Researcher: The target is a pyridoxamine 5'-phosphate oxidase putative domain-containing protein from Rikenellaceae, possibly just one domain of it: MRFIGRHRVMTLAATSTEGELWCCNLFYASIAPGKAFPGGALVFTSPEKTLHATYMTENPSVAGSIVLESKVVGKLQGLQLQGTVIRADTNPVLCETAKKAYLKRFPFAALILSDLWVLAISRLKYTDNTLGFGTKLHWPAEAGNTVR

The starting design is a 74-residue minibinder: GLREEARRIFRAVRSALQEAIANGEGNTDLARQVLRNTERLFAAVDDVSPEEAYRNARLAEDALGHWEFQYSDQ

Where do they meet?

Modeller: The binder's second and third helices cover a largely hydrophobic site. The target contributes helical residues Y102, P107, F108, A110 and L111, strand residues V9, C24, N25, L26, F27 and T45, and loop residues S46, P47, K49, I112, L113 and S114. All structures and outcomes here are computed, and none has been measured in a laboratory.

Researcher: What does N37P+D62L do to the starting design?

Modeller: It is predicted to bind much worse. Binder N37, in helix 2, hydrogen-bonds to the backbone of target L111, and D62, in helix 3, touches target F108. The variant cannot be placed reliably on the target. Proline cannot donate that bond and tends to break helices, a plausible cause, though D62L may contribute.

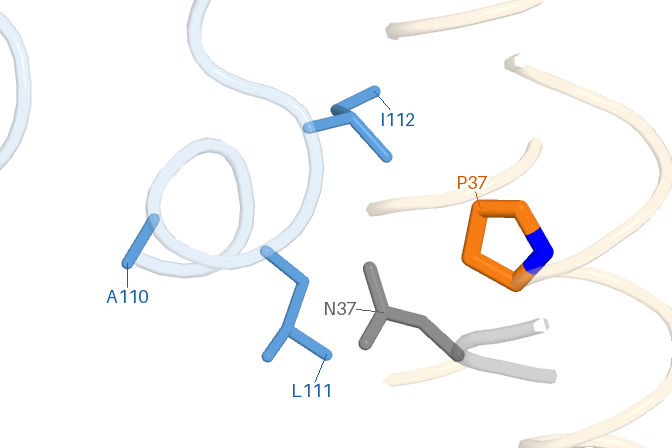
N37P near target A110, L111 and I112, with the old side chain gray, the new one orange and target residues blue. Throughout, dashed lines are the polar contacts of just the one model drawn; the text goes by what most predictions agree on, which may be fewer bonds.

Researcher: And V34L+R58K?

Modeller: That is a better predicted binder, and it becomes the working design. In helix 2, V34 meets target I112, while the longer leucine reaches L111 too. Neither arginine nor lysine at 58, in helix 3, holds a steady target contact. Elsewhere, binder A63 gains target F108 and binder Y71 loses I112. Fuller hydrophobic packing at 34 is the likelier explanation, but the substitutions are not separated.

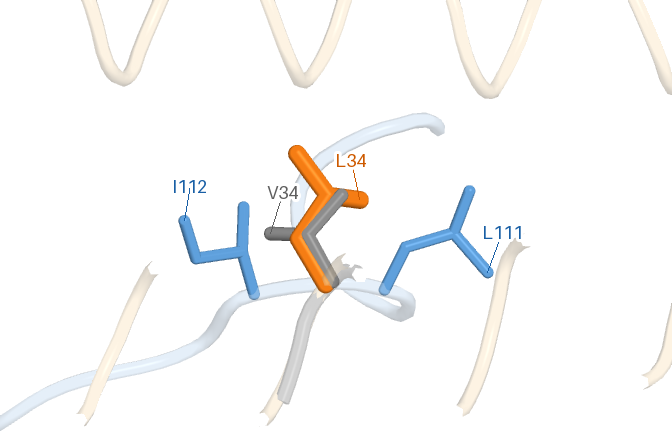
V34L beside target L111 and I112.

Researcher: How does Q33T+A63I compare with that?

Modeller: It is computed to be strongly unfavorable. Binder Q33 hydrogen-bonds from helix 2 to the backbone of target L113, and A63 in helix 3 sits against target F108 and L111. No dependable arrangement emerges for the variant. Threonine may be too short for the bond, and isoleucine too bulky for alanine's space.

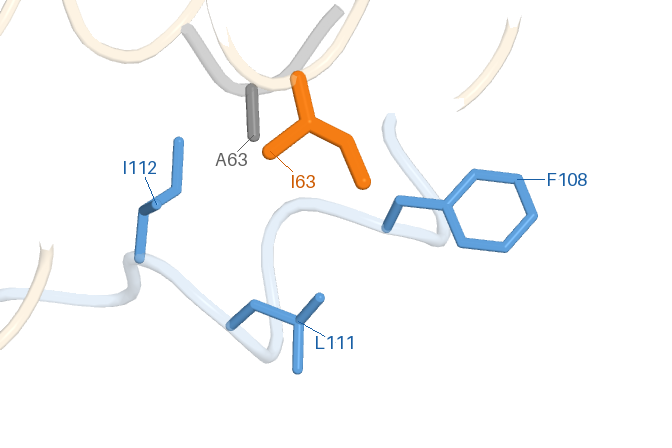
A63I with target F108, L111 and I112.

Researcher: What about N27D+H66F?

Modeller: Binding is predicted to improve greatly, so both substitutions enter the working design. Binder N27, in a loop, only grazes target P47, whereas aspartate forms a salt bridge with target K49. In helix 3, H66 lies against target F27 and F108 and hydrogen-bonds to Y102. Phenylalanine gives up that bond, keeps both aromatic neighbors and adds I112. Binder Q74 loses target T50. A nonpolar ring probably suits this greasy pocket, though the charge pair could also help.

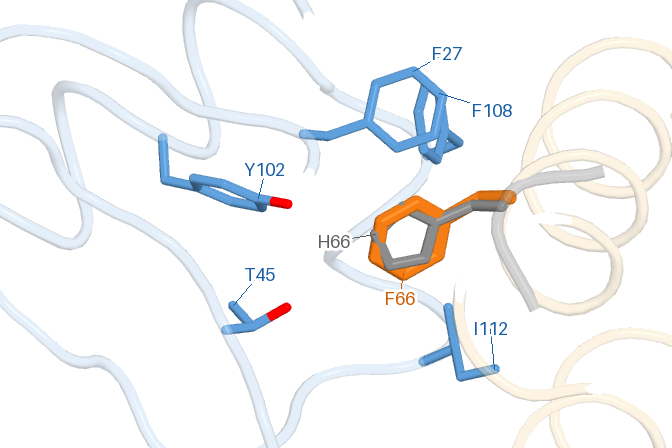
H66F among target F27, T45, Y102, F108 and I112.

Researcher: How does F66D+Q70M fare?

Modeller: It is a much poorer predicted binder. Aspartate at 66 loses target I112 and puts a charge beside target F27 and F108. Binder Q70, also in helix 3, hydrogen-bonds to the backbone of target F27 and T45, but methionine keeps only the contact with L26. Binder F69 also loses target V9, and Y71 its bonds to target T45. Both the misplaced charge and the missing bonds look costly.

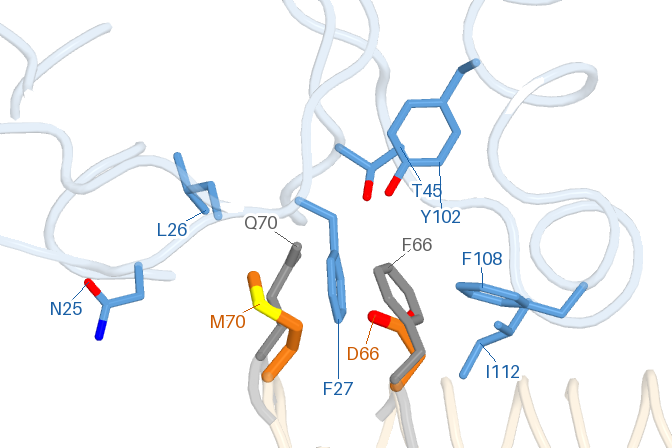
Q70M and F66D with target N25, L26, F27, T45, Y102, F108 and I112.

Researcher: What happens with L59W+Q70V?

Modeller: The pair is predicted to impair binding severely. Binder L59, in helix 3, covers target P107, F108 and L111, and tryptophan retains only P107 and F108. Valine at 70 touches target F27 but, like methionine, has no polar group for glutamine's backbone bonds. That shared loss suggests the amide matters, although neither substitution at 70 comes alone.

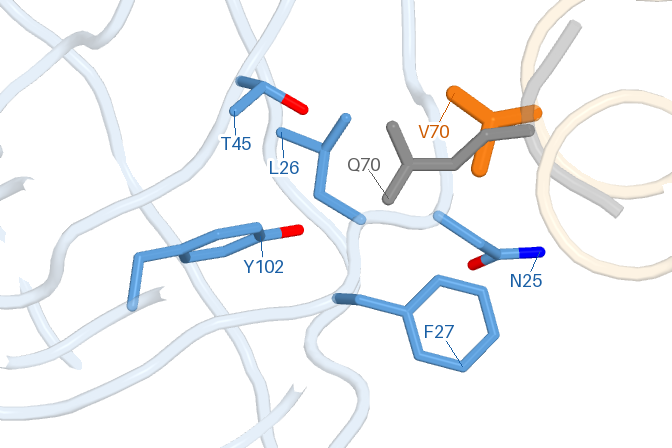
Q70V near target N25, L26, F27, T45 and Y102.

Researcher: And N37H+F69A?

Modeller: This design is predicted to bind far worse. Histidine at 37 still touches target L111 but lacks the bond to its backbone. Binder F69, in helix 3, spans target V9, N25 and F27, while alanine reaches only F27. Binder F66 gains target Y102, which apparently cannot make up for the lost bond and the reduced coverage.

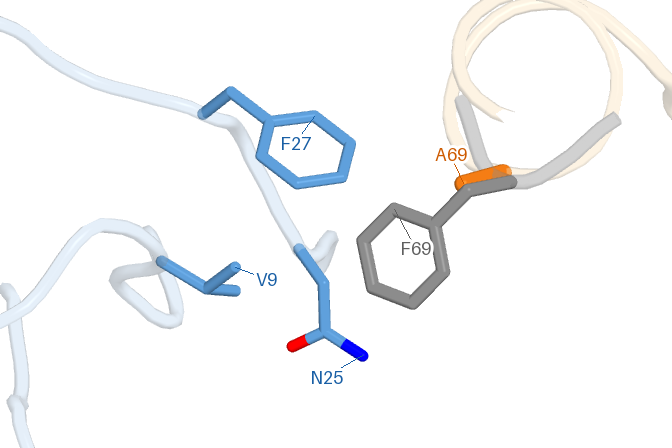
F69A facing target V9, N25 and F27.

Researcher: What is the outcome for D62P+F69R?

Modeller: It is computed to be highly unfavorable. Proline at 62 keeps target F108 but may distort helix 3. Arginine at 69 stays against target F27 and hydrogen-bonds to the backbone of N25, yet leaves V9. Binder L30, L59 and Q70 lose target S114, L111 and L26 respectively, suggesting a disturbance across the site.

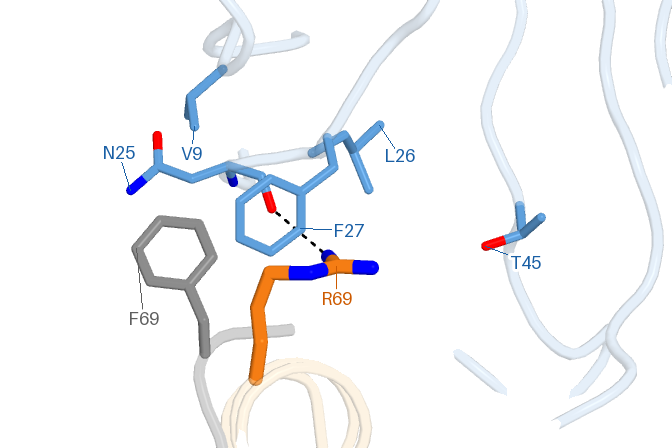
F69R with target V9, N25, L26, F27 and T45.

Researcher: How about L59A+F69Y?

Modeller: It is a poorer predicted binder, though by less than the previous design. Alanine at 59 loses target P107 and merely brushes F108 and L111. Tyrosine at 69 preserves phenylalanine's contacts with target V9, N25 and F27. The contacts therefore point toward the shortened side chain at 59, without clearing the added hydroxyl.

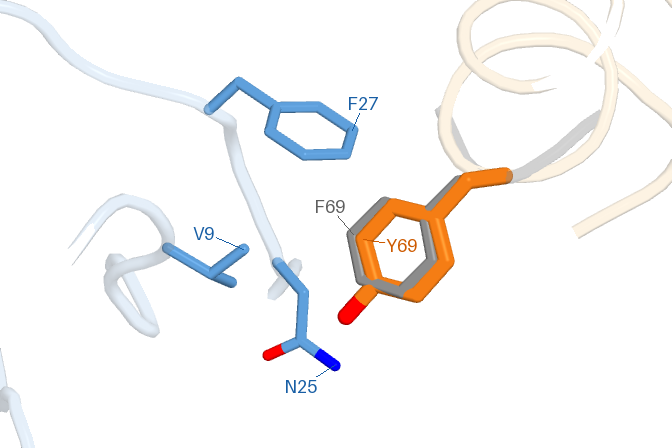
F69Y beside target V9, N25 and F27.

Researcher: What does N37Y+D62Q do?

Modeller: Predicted binding is much worse. Tyrosine at 37 touches target L111 without the backbone bond, and glutamine at 62 keeps target F108. Binder Q33 shifts its bond from the backbone of target L113 to that of L111 and loses I112. Binder L41 loses target L111, while F66 gains target Y102. The large ring may unsettle helix 2 where asparagine's small amide fits.

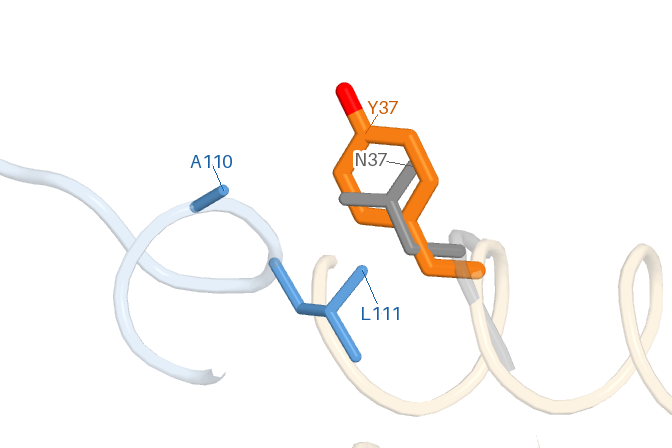
N37Y next to target A110 and L111.

Researcher: And L30A+A63D?

Modeller: That is predicted to impair binding greatly. Binder L30, in helix 2, rests against target P47, I112 and S114, and the variant's placement is too uncertain to assign contacts. Alanine would remove much of that packing, while aspartate at 63 would press a charge against target F108 and L111. Either could be responsible.

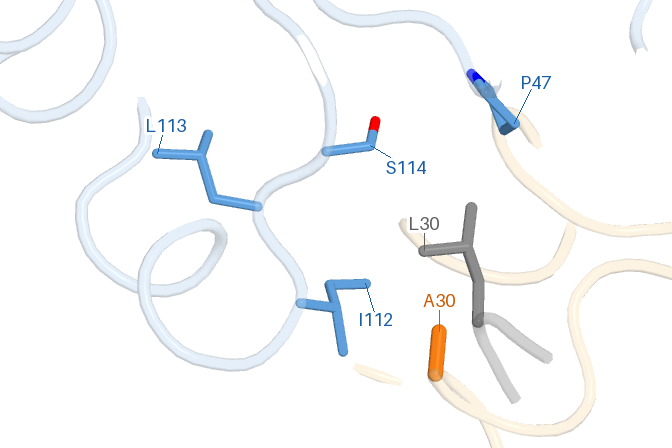
L30A with target P47, I112, L113 and S114.

Researcher: How does A60L+F69I turn out?

Modeller: It is a far poorer predicted binder. Binder A60, in helix 3, scarcely reaches target L111. Leucine makes that contact, but binder L41 and A63 lose theirs with L111, and L30 loses target S114. Isoleucine at 69 keeps target F27 but not V9 or N25. Bulk at 60 may displace its neighbors, and a branched chain at 69 seems unable to replace a broad ring.

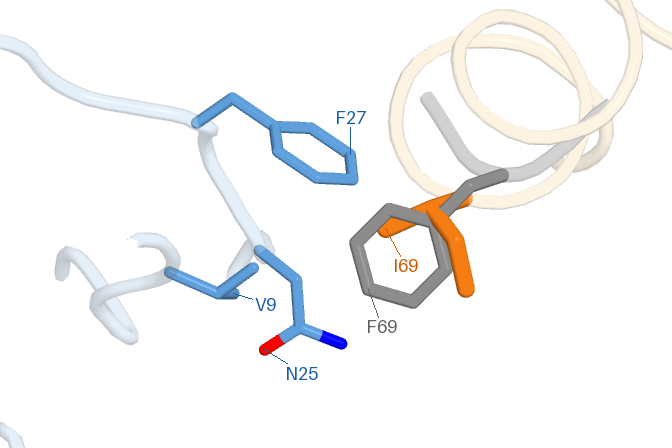
F69I near target V9, N25 and F27.

Researcher: What about L59D+D62E?

Modeller: The combination is computed to be unfavorable. Aspartate at 59 keeps target F108 but loses P107 and L111. Glutamate at 62 touches F108 just as aspartate does, and binder F66 gains target Y102. As with alanine and tryptophan at 59, coverage of this nonpolar patch shrinks, which may explain the result.

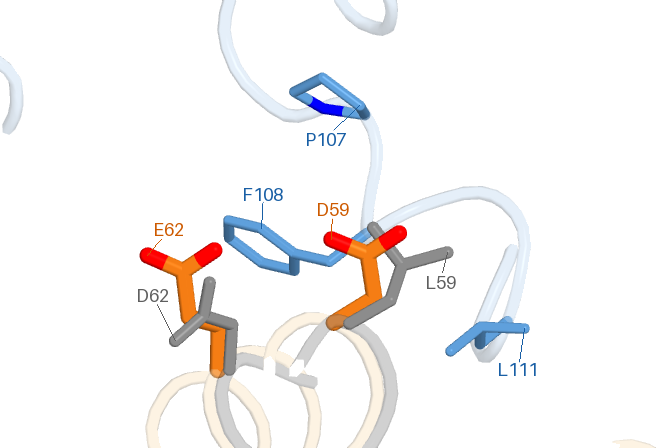
L59D and D62E against target P107, F108 and L111.

Researcher: How does F42L+S72K fare?

Modeller: It is predicted to bind better and becomes the working design. Neither position 42, in helix 2, nor 72, in helix 3, steadily contacts the target before or after. Binder Q74, in the terminal loop, now rests against target N25 and hydrogen-bonds to its backbone, while binder L59 loses target L111. Any effect seems indirect, and the contacts do not clearly explain it.

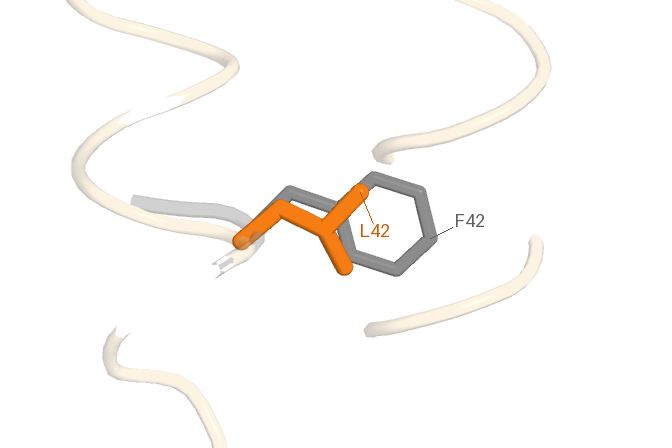
F42L, with no target residue close enough to be drawn.

Researcher: And D27W+L30M?

Modeller: Binding is predicted to be far worse. Tryptophan at binder position 27 lies across target P47, K49 and T50, but the salt bridges to K49 from both D27 and binder D29 disappear. Methionine at 30 keeps leucine's partners, target P47, I112 and S114. Binder Q74 loses its packing against target N25. The added surface apparently does not offset a disturbed fit around K49.

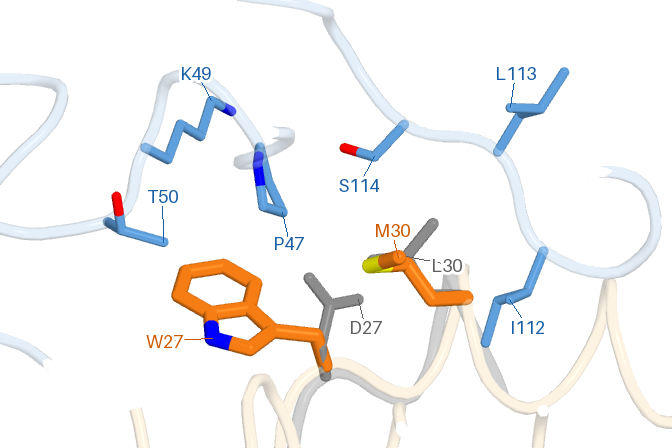
L30M and D27W with target P47, K49, T50, I112, L113 and S114.

Researcher: What happens with D27H+Y71F?

Modeller: Predicted binding is essentially unchanged, and the working design keeps D27 and Y71. Histidine trades the salt bridge with target K49 for contact with P47. In helix 3, Y71 hydrogen-bonds to target T45 and S114 and touches P47, whereas phenylalanine simply lies against S46 and P47. These polar contacts seem dispensable, unless the substitutions offset each other. So losing D27's bridge is probably not the whole explanation for the tryptophan design.

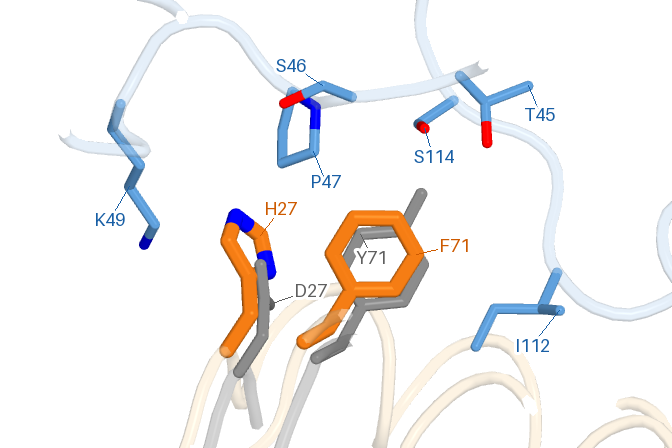
Y71F and D27H among target T45, S46, P47, K49, I112 and S114.

Researcher: What does L30F+Q74M give?

Modeller: It gives a much poorer predicted binder. Phenylalanine at 30 retains target P47, I112 and S114. Methionine at 74 loses the bond and packing with target N25 and meets T50 instead. Binder D27 loses its bridge to target K49, and Y71 its bond to the target T45 backbone. Like methionine at 30, the ring may reach leucine's partners while fitting less well, but Q74M clouds that inference.

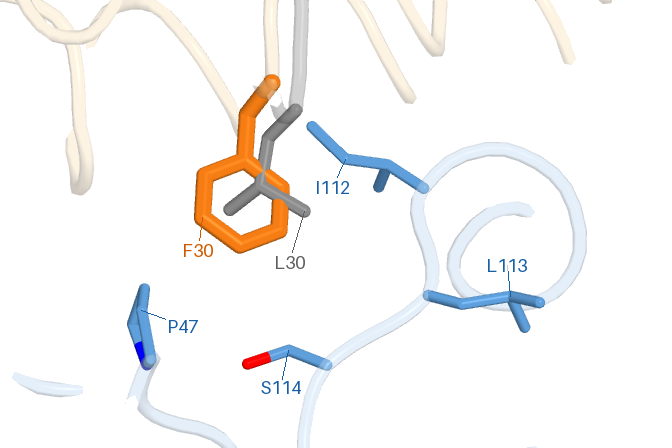
L30F beside target P47, I112, L113 and S114.

Researcher: How about L34I+A60R?

Modeller: The pair is computed to be very unfavorable. Binder L34 lies against target L111 and I112, with A60 just at the edge of L111, and the variant has no trustworthy placement. Isoleucine branches near the backbone and may fit poorly, though the similarly branched valine is accommodated in the starting design. Arginine at 60 could crowd the site, as leucine seems to.

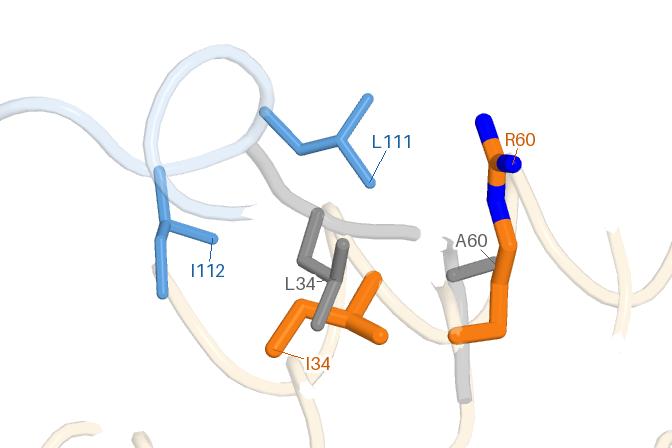
L34I and A60R near target L111 and I112.

Researcher: And L41F+D62V?

Modeller: That design is predicted to bind much worse. Phenylalanine at 41, in helix 2, keeps leucine's contact with target L111, and valine at 62 keeps target F108. The contacts do not explain the decline. A crowded ring or valine's weak preference for helices might contribute.

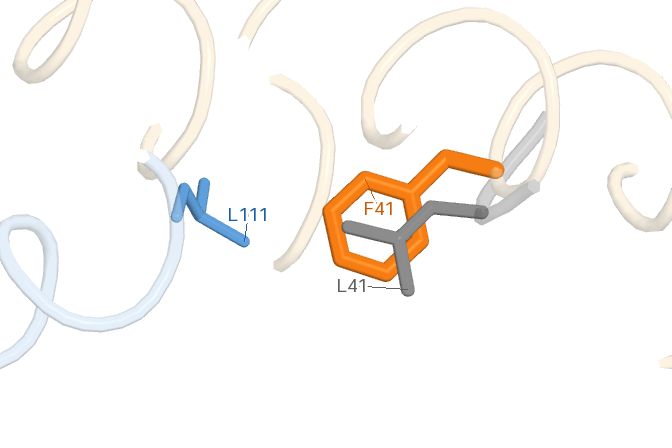
L41F next to target L111.

Researcher: Which design is best overall, and what does this target want?

Modeller: The best carries N27D+V34L+F42L+R58K+H66F+S72K. It is predicted to bind far better than the start, with a confidently modelled interface. Its sequence is: GLREEARRIFRAVRSALQEAIANGEGDTDLARQLLRNTERLLAAVDDVSPEEAYRNAKLAEDALGFWEFQYKDQ

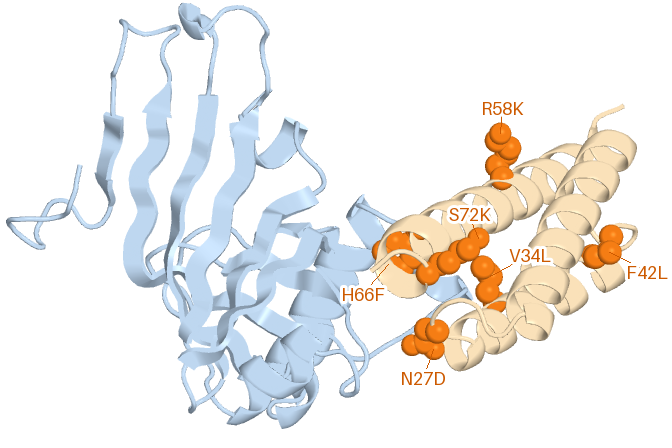
The final complex, with the target pale blue, the binder pale orange and side chains that differ from the start as orange spheres.

Modeller: The predictions favor closely fitted nonpolar side chains over target P107, F108, L111 and I112. That means leucines at binder positions 30, 34, 41 and 59, small alanines at 60 and 63, and W67 against target I112, although W67 is never varied. They favor phenylalanine at 66, between target F27, F108 and I112, and at 69, across target V9, N25 and F27.

Around this core, they favor amides that bond to the target backbone: binder Q33 to L113, N37 to L111, Q70 to F27 and T45, and Q74 to N25. Binder D27 and D29 pair with target K49, though D27's charge and the hydroxyl of binder Y71 appear negotiable. Aspartate remains the choice at 62, for reasons the contacts leave unclear.

Substitutions come in pairs throughout, so each preference is an inference. On that basis, the predictions argue against proline in the interface helices, charge at 59, 63 or 66, extra bulk at 60 or 63, a non-aromatic residue at 69, and giving up the backbone-bonding amides at 37 and 70.